Side-chain changes in a minibinder against a Bacillota metallopeptidase family protein

A histidine stood out at the site examined here, set on a helix beside a lysine and close to several nonpolar side chains. The target was a metallopeptidase family protein from unclassified Bacillota, possibly a single domain of it, and the binder was a 64-residue minibinder. All structures were modeled, so every effect on binding is a prediction and none was measured.

Target sequence: MKIDEFSDYVVYVSEKEIPPILLRDLNMGIHVSPKRLEDNEEKDYYIMGEYIQDELGNQVVLYYGSFQYFLEDEPLNIWHKEIMDTIKHELIHHIEAMAGQEDLSFQEDIEVLNRKKSKQKKSRN

Starting binder sequence: MSRRALLRLIEKIIALLASLARKAEESGDEEAAEELEEVIDFLEELKEILEEKIEEDEEEEEEN

The two are predicted to dock like this:
């Protein structure tokens, strides 16, 4: 898969395959870097994607160079699956971050549900 | 947050959305029900990824 095709598929997934509520507060979106990102601690171990939270906001970055290294000439369905699996993995980090933020609409829904179940003898503490 | 705590959070979100989807179907709002079920399906896939990671961690601890 070429980088232009890779980038087009990432846009497609972001717009068509991911429920918008799960992209809430991912204000910088899902981006493609041409880099092959090597792990600092383990040689020849390359990072496919990353969830980044900083002063500019929240984003997911996919490292095309790392995908190219592992997938090479695999068919497009394998590339599509690996792209989606990588995005899903990074979105787990985003869900954790949203649950820890002061976003009242998301946290309130979760906390109200937890309190109701506590009163019905489900939880300790 | 621990991985097991995050797993429980995702399960609770799924349960809430399933209840809302059922209510949307009962109200005849098929579009809302379908949207909620799409979110549920996606969260179930995320849950599977997290469960696999938890199992890998437990296996590493047992190999000692």
């Amino acid at each position: 898969m070429k980088i232009d095709e890779f980038s087009d598929y990432v846009v497609y997934v972001s717009e068509k395959e991911i429920p918008p509520i799960l992209l809430r507060d991912l204000n910088m979106g899902i981006h493609v870097s041409p880099k092959r990102l090597e792990d600092n601690e383990e040689k020849d171990y390359y990072i496919m994607g990353e969830y980044i939270q900083d002063e500019l906001g929240n984003q997911v970055v996919l490292y095309y160079g790392s995908f190219q290294y592992f997938l090479e000439d695999e068919p497009l369905n394998i590339w599509h699956k690996e792209i989606m699996d990588t995005i899903k993995h990074e979105l787990i980090h985003h869900i954790e971050a949203m649950a820890g933020q002061e976003d009242l609409s998301f946290q309130e829904d979760i906390e109200v549900l937890n309190r109701k179940k506590s009163k019905q003898k489900k939880s300790r503490n | 947050m621990s991985r097991r705590a995050l797993l429980r959070l995702i399960e609770k979100i799924i349960a809430l959305l399933a209840s809302l989807a059922r209510k949307a179907e009962e109200s005849g709002d098929e579009e809302a029900a379908e949207e909620l079920e799409e979110v549920i399906d996606f969260l179930e896939e995320l849950k599977e990824i997290l469960e696999e990671k938890i199992e890998e961690d437990e296996e590493e601890e047992e190999e000692n």

The starting binder could not be placed on the target with confidence. Each candidate was made from, and compared with, the best design so far, called the template.

With Leu17 to Phe, in the binder's first helix, predicted affinity rose. A defined pose appeared, in which Phe17 lay against target Ile21 and Ile110. The larger ring plausibly reached nonpolar surface that leucine covered poorly. This candidate became the template.

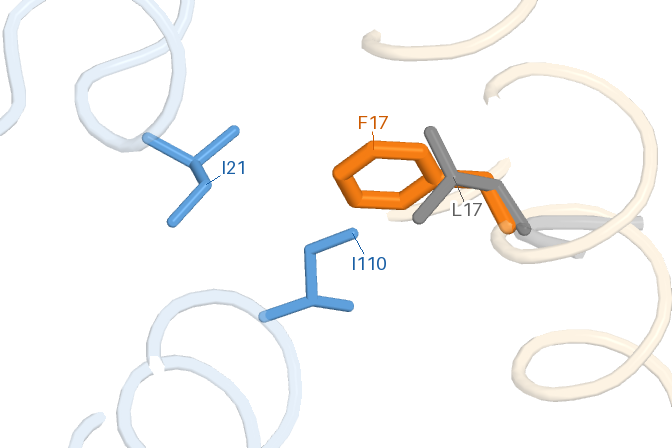
Leu17 to Phe near target Ile21 and Ile110, with the old side chain gray, the new one orange and target residues blue. Each close-up shows one of several predicted models, with close polar atoms joined by dashes; only those that persist from model to model count as bonds in the text.

Val39 to Tyr, in the second helix, probably left the binder holding the target less tightly. Valine had rested on target Pro19 and Ile21, whereas the variant had no reliable pose. A long, hydroxyl-bearing ring may have been too bulky for that spot.

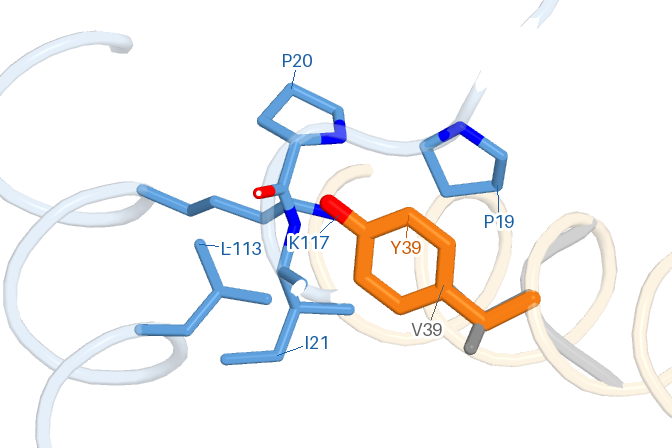
Val39 to Tyr, overlaid beside target Pro19, Pro20, Ile21, Leu113 and Lys117.

The candidate combining Leu9 to Ser, Ser27 to Ala, Glu38 to Ala and Val39 to Ile was predicted to bind less tightly than the template. Its placement was uncertain. In the template, Leu9 had contacted target Ala99, Val39 had met Pro19 and Ile21, Glu38 had grazed Pro19, and Ser27 had no stable partner. Lost nonpolar contact or crowding could have contributed, but no change could be singled out.

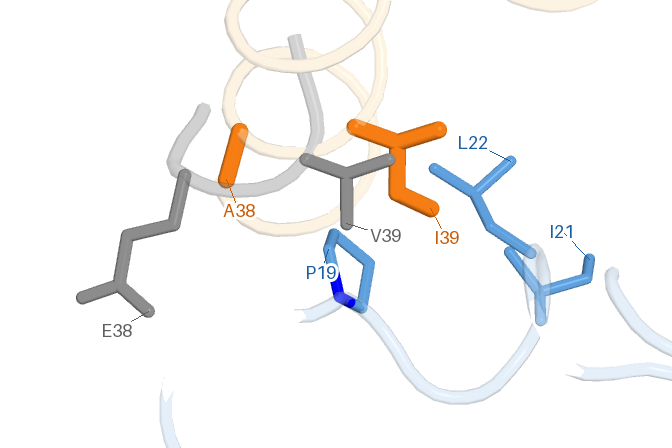
Val39 to Ile and Glu38 to Ala, with target Pro19, Ile21 and Leu22.

The modeled complex suggested that Lys53 to Asn, in the second helix, left binding about the same. Lysine had lain against target His89; the shorter asparagine only brushed it, and the pose shifted. That lysine contact apparently mattered little, and the template was retained.

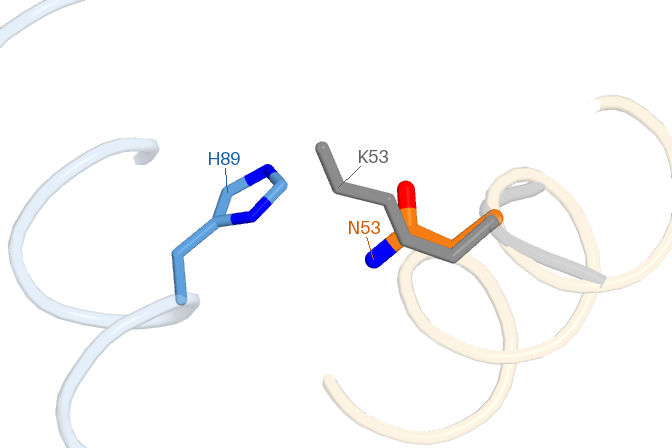
Lys53 to Asn, overlaid beside target His89.

Together, Phe17 to Val, Phe42 to Val, Glu45 to Asp and Ile49 to Tyr presumably made the binder far inferior to the template. No dependable pose remained. Besides the Phe17 contacts, the template had Phe42 against target Ile18, Pro19, Leu22, Lys88 and Leu91, Glu45 in a salt bridge with Lys88, and Ile49 against Lys88 and Ile92. Shrinking both rings, shortening the acid and enlarging position 49 could each have disturbed the fit.

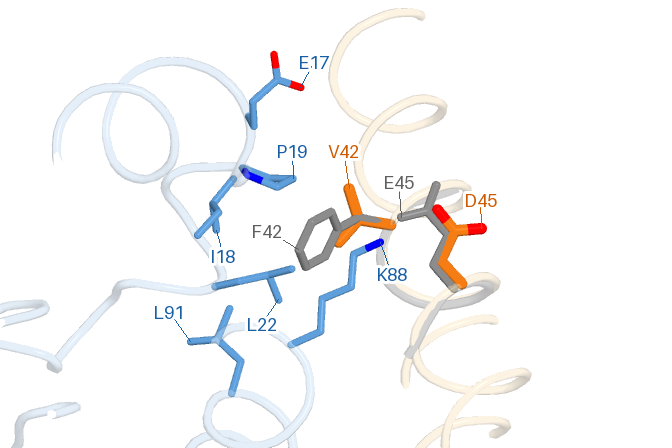
Phe42 to Val and Glu45 to Asp, overlaid beside target Glu17, Ile18, Pro19, Leu22, Lys88 and Leu91.

Under Ile10 to Pro, Asp29 to Arg, Glu31 to Gln and Glu35 to Asp, computed affinity fell sharply. The pose became unreliable. Ile10 and Glu31 had made no lasting target contact, the loop residue Asp29 had skimmed target Ser118, and Glu35 had formed a salt bridge with Lys117. Proline may have disrupted the first helix, and aspartate may have fallen short of the lysine, but neither was tested alone.

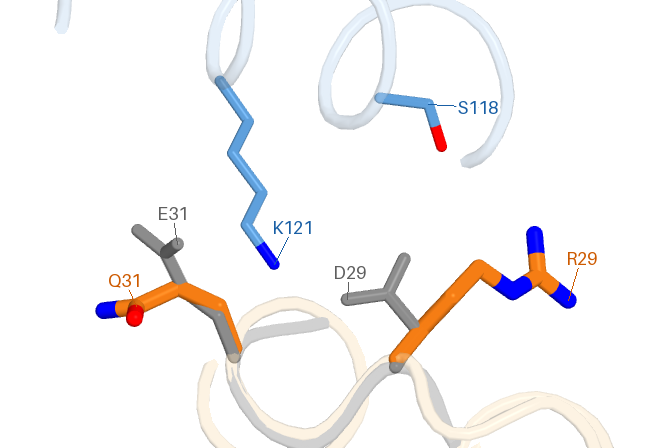
Asp29 to Arg and Glu31 to Gln, overlaid beside target Ser118 and Lys121.

Phe42 to Tyr probably left the binder much more weakly bound. Phenylalanine had nestled among target Ile18, Pro19, Leu22, Lys88 and Leu91, and with tyrosine the binder could not be positioned reliably. The only addition was a hydroxyl, suggesting that this largely nonpolar pocket lacked the room or the hydrogen-bonding partner for it.

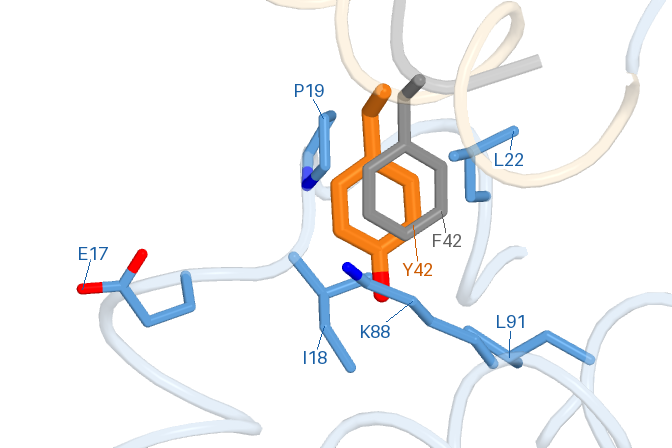
Phe42 to Tyr, with target Glu17, Ile18, Pro19, Leu22, Lys88 and Leu91.

A variant carrying Met1 to His, Val39 to Ile, Phe42 to Tyr and Leu46 to Phe was predicted to bind far less tightly than the template. It lacked a settled pose. Met1, at the binder's N terminus, had touched target Glu96, and Leu46 had rested on Lys88 and Ile92, next to the contacts of Val39 and Phe42. Tyr42 had already caused a large predicted loss alone, so the result said little about the other changes.

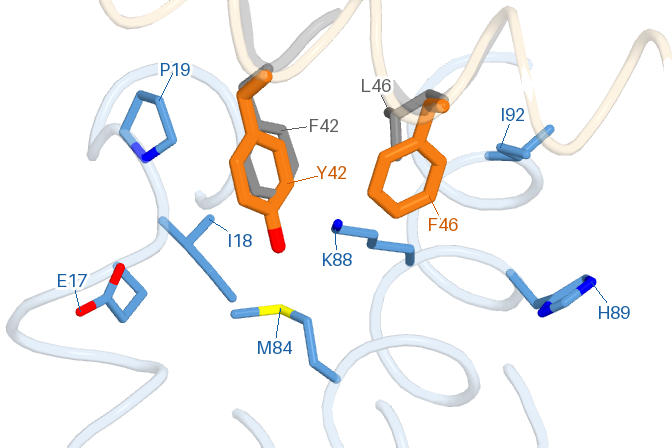
Phe42 to Tyr and Leu46 to Phe, overlaid beside target Glu17, Ile18, Pro19, Met84, Lys88, His89 and Ile92.

Modeling indicated that Leu16 to Met, in the first helix, did not appreciably alter binding. Leucine had just reached target Gln107, while the flexible methionine settled against Ile110. The new nonpolar contact brought no evident benefit, and Leu16 was kept.

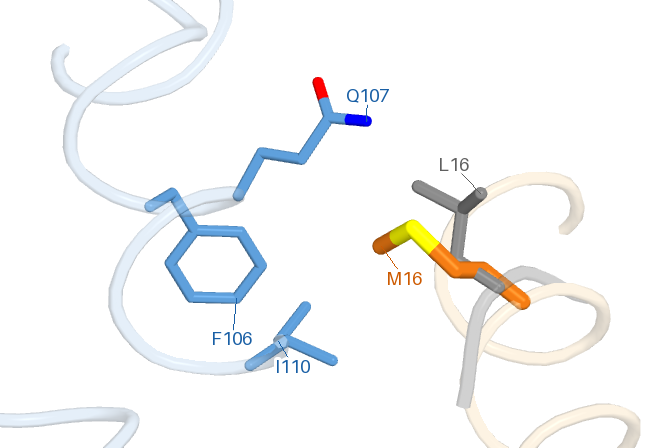
Leu16 to Met, with target Phe106, Gln107 and Ile110.

Leu46 to Phe, on its own, presumably made the binder far poorer than the template. Leucine had fitted against target Lys88 and Ile92 from the second helix, and the variant had no credible pose. Since both side chains are hydrophobic, the size or shape of the ring was the likely difficulty.

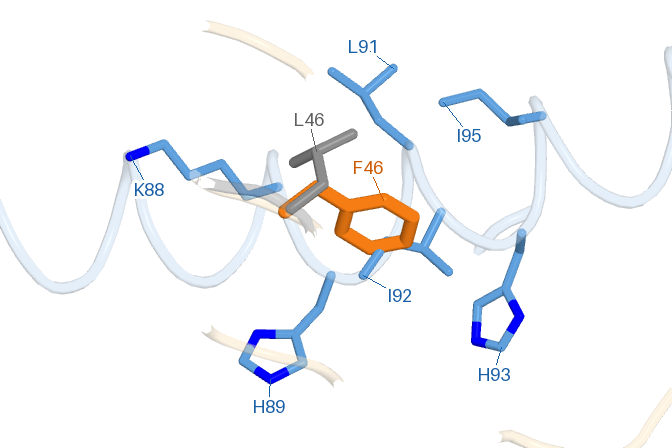
Leu46 to Phe, overlaid beside target Lys88, His89, Leu91, Ile92, His93 and Ile95.

With Leu46 to Gln, predicted affinity dropped steeply. The model no longer fixed the binder in place. Glutamine is near leucine in size, but its polar amide was probably ill suited to Ile92 and the hydrocarbon stem of Lys88 on the target.

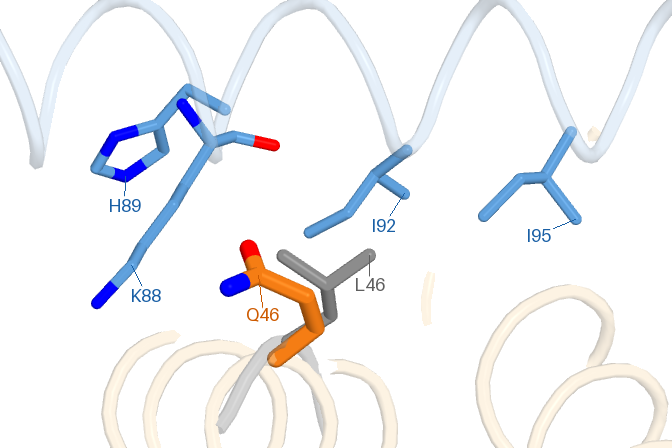
Leu46 to Gln, overlaid beside target Lys88, His89, Ile92 and Ile95.

Leu46 to Glu probably left binding much weaker. The pose was again undefined, even though an acid might in principle have paired with target Lys88. Taken together, the substitutions implied that this position needed both the nonpolar character and the shape of leucine.

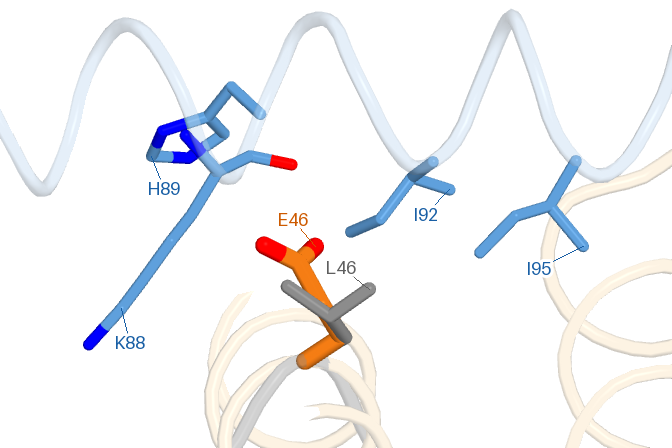
Leu46 to Glu, overlaid beside target Lys88, His89, Ile92 and Ile95.

The Ile40 to Ala candidate was predicted to bind more tightly than the template. Neither side chain at this second-helix position held a target contact, and binder Leu6 lost its contact with target Ile92. The contacts did not explain the gain, although alanine's strong helix preference may have helped. Ala40 was carried forward.

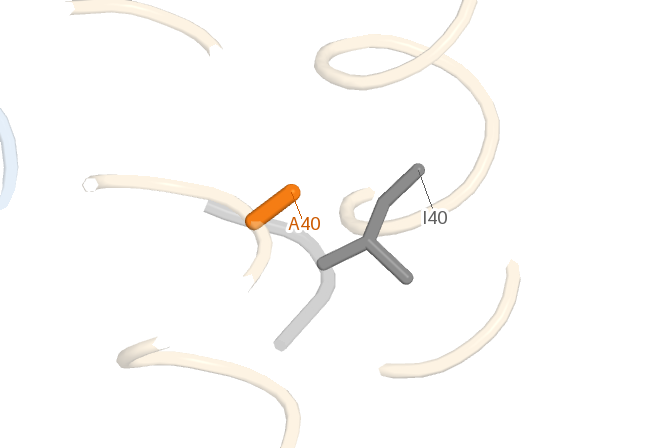
Ile40 to Ala, with no target residue close enough to be drawn.

The modeled complex suggested that Arg3 to Lys, early in the first helix, tightened binding. Both residues are positively charged and neither engaged the target consistently, so the cause was unclear. This candidate became the template.

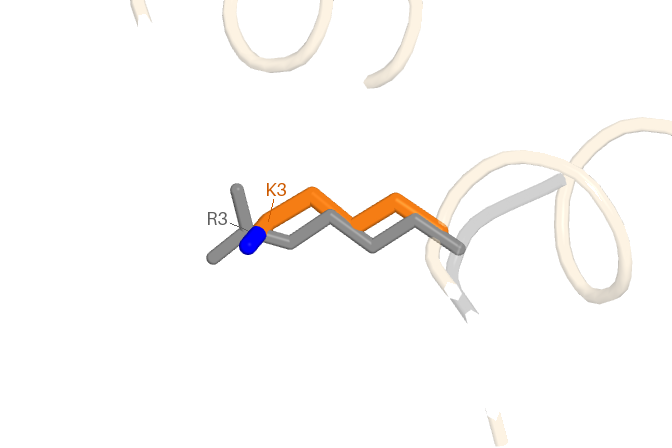
Arg3 to Lys, with no target residue within drawing range.

Glu38 to Ala, in the second helix, presumably put the binder on par with the template. Both side chains merely grazed target Pro19, so the charge appeared dispensable at this edge of the interface. The change was not adopted on its own.

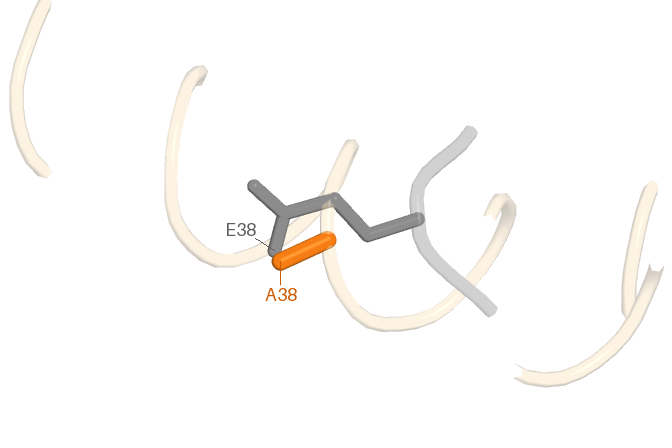
Glu38 to Ala, shown without target residues because none lay close enough.

Under Phe42 to Ile, computed affinity declined greatly. In the current template the ring had contacted target Met84 as well as Ile18, Pro19, Leu22, Lys88 and Leu91; isoleucine gave no trustworthy pose. Hydrophobicity alone seemed insufficient. Considered with the tyrosine result, this pointed to a pocket suited to a flat, wholly nonpolar ring.

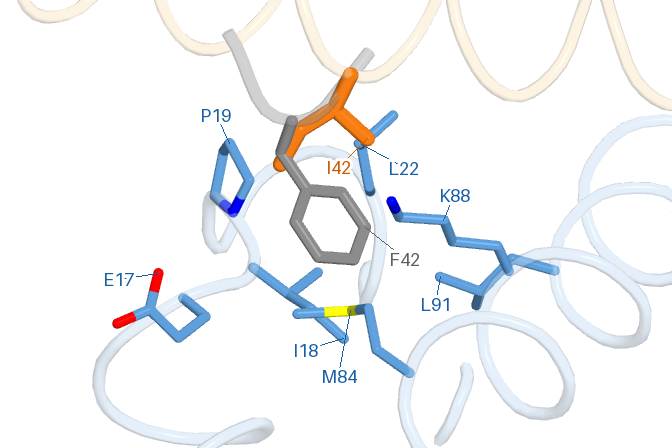
Phe42 to Ile, with target Glu17, Ile18, Pro19, Leu22, Met84, Lys88 and Leu91.

Ile13 to Arg, Glu38 to Ala, Lys53 to Glu and Glu63 to Ser together probably left the binder more tightly bound. Lys53 had no persistent contact in this template, whereas Glu53 lay against target His89 and hydrogen-bonded to it. In the first helix, Ile13 had rested on target Phe106, while Arg13 only skimmed Ile95. Ala38 still grazed Pro19, and position 63 had no steady partner either way. The hydrogen bond was a plausible source of the gain, but Glu53 was never tested alone. All four changes were kept.

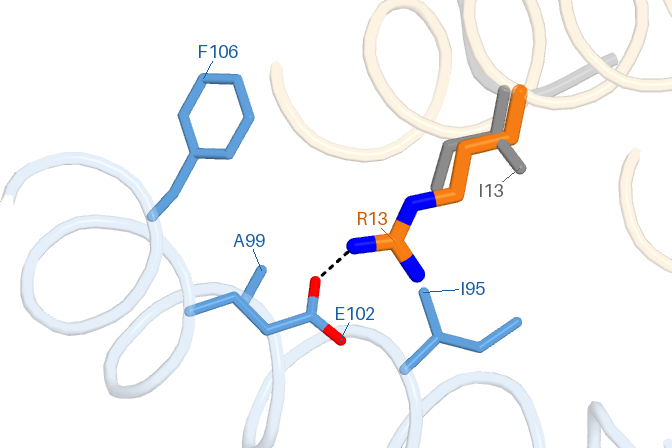
Ile13 to Arg, with target Ile95, Ala99, Glu102 and Phe106.

That candidate was the best design overall, with a confidently modeled interface and far better predicted binding than the start. It carried Lys3, Arg13, Phe17, Ala38, Ala40, Glu53 and Ser63.

Final binder sequence: MSKRALLRLIEKRIALFASLARKAEESGDEEAAEELEAVADFLEELKEILEEEIEEDEEEEESN

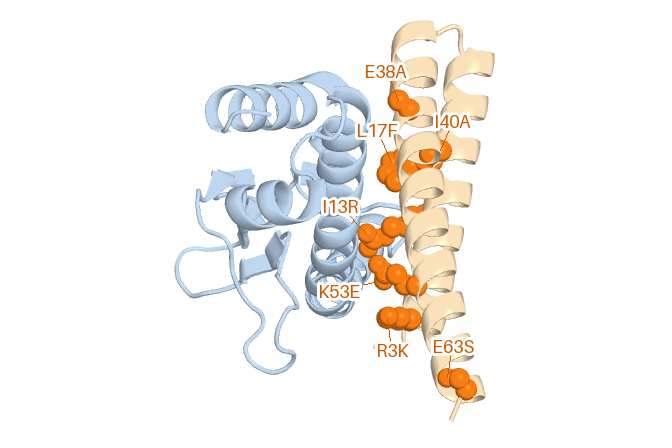
The final complex, with the target pale blue, the binder pale orange and side chains that differ from the start as orange spheres.

The predictions favored a nonpolar stripe along the binder's second helix, centered on two demanding positions. Position 42 called for phenylalanine among target Ile18, Pro19, Leu22, Met84, Lys88 and Leu91, and position 46 for leucine against Lys88 and Ile92. Around them, a compact Val39 met target Pro19, Ile21 and Leu22, Leu43 met Leu22, and Ile49 met Lys88 and Ile92. From the first helix, Phe17 was preferred to leucine beside target Ile21, and Leu6 contacted Ile92 and Glu96.

Polar contacts completed the modeled interface, although their separate contributions were not established: binder Glu45 formed a salt bridge with target Lys88, Glu53 a hydrogen bond with His89, and Met1 a backbone hydrogen bond with Glu96. Binder positions 16, 38 and 53 tolerated the single changes tried. The predictions argued against tyrosine at 39, tyrosine or isoleucine at 42, and aromatic, polar or charged replacements for Leu46.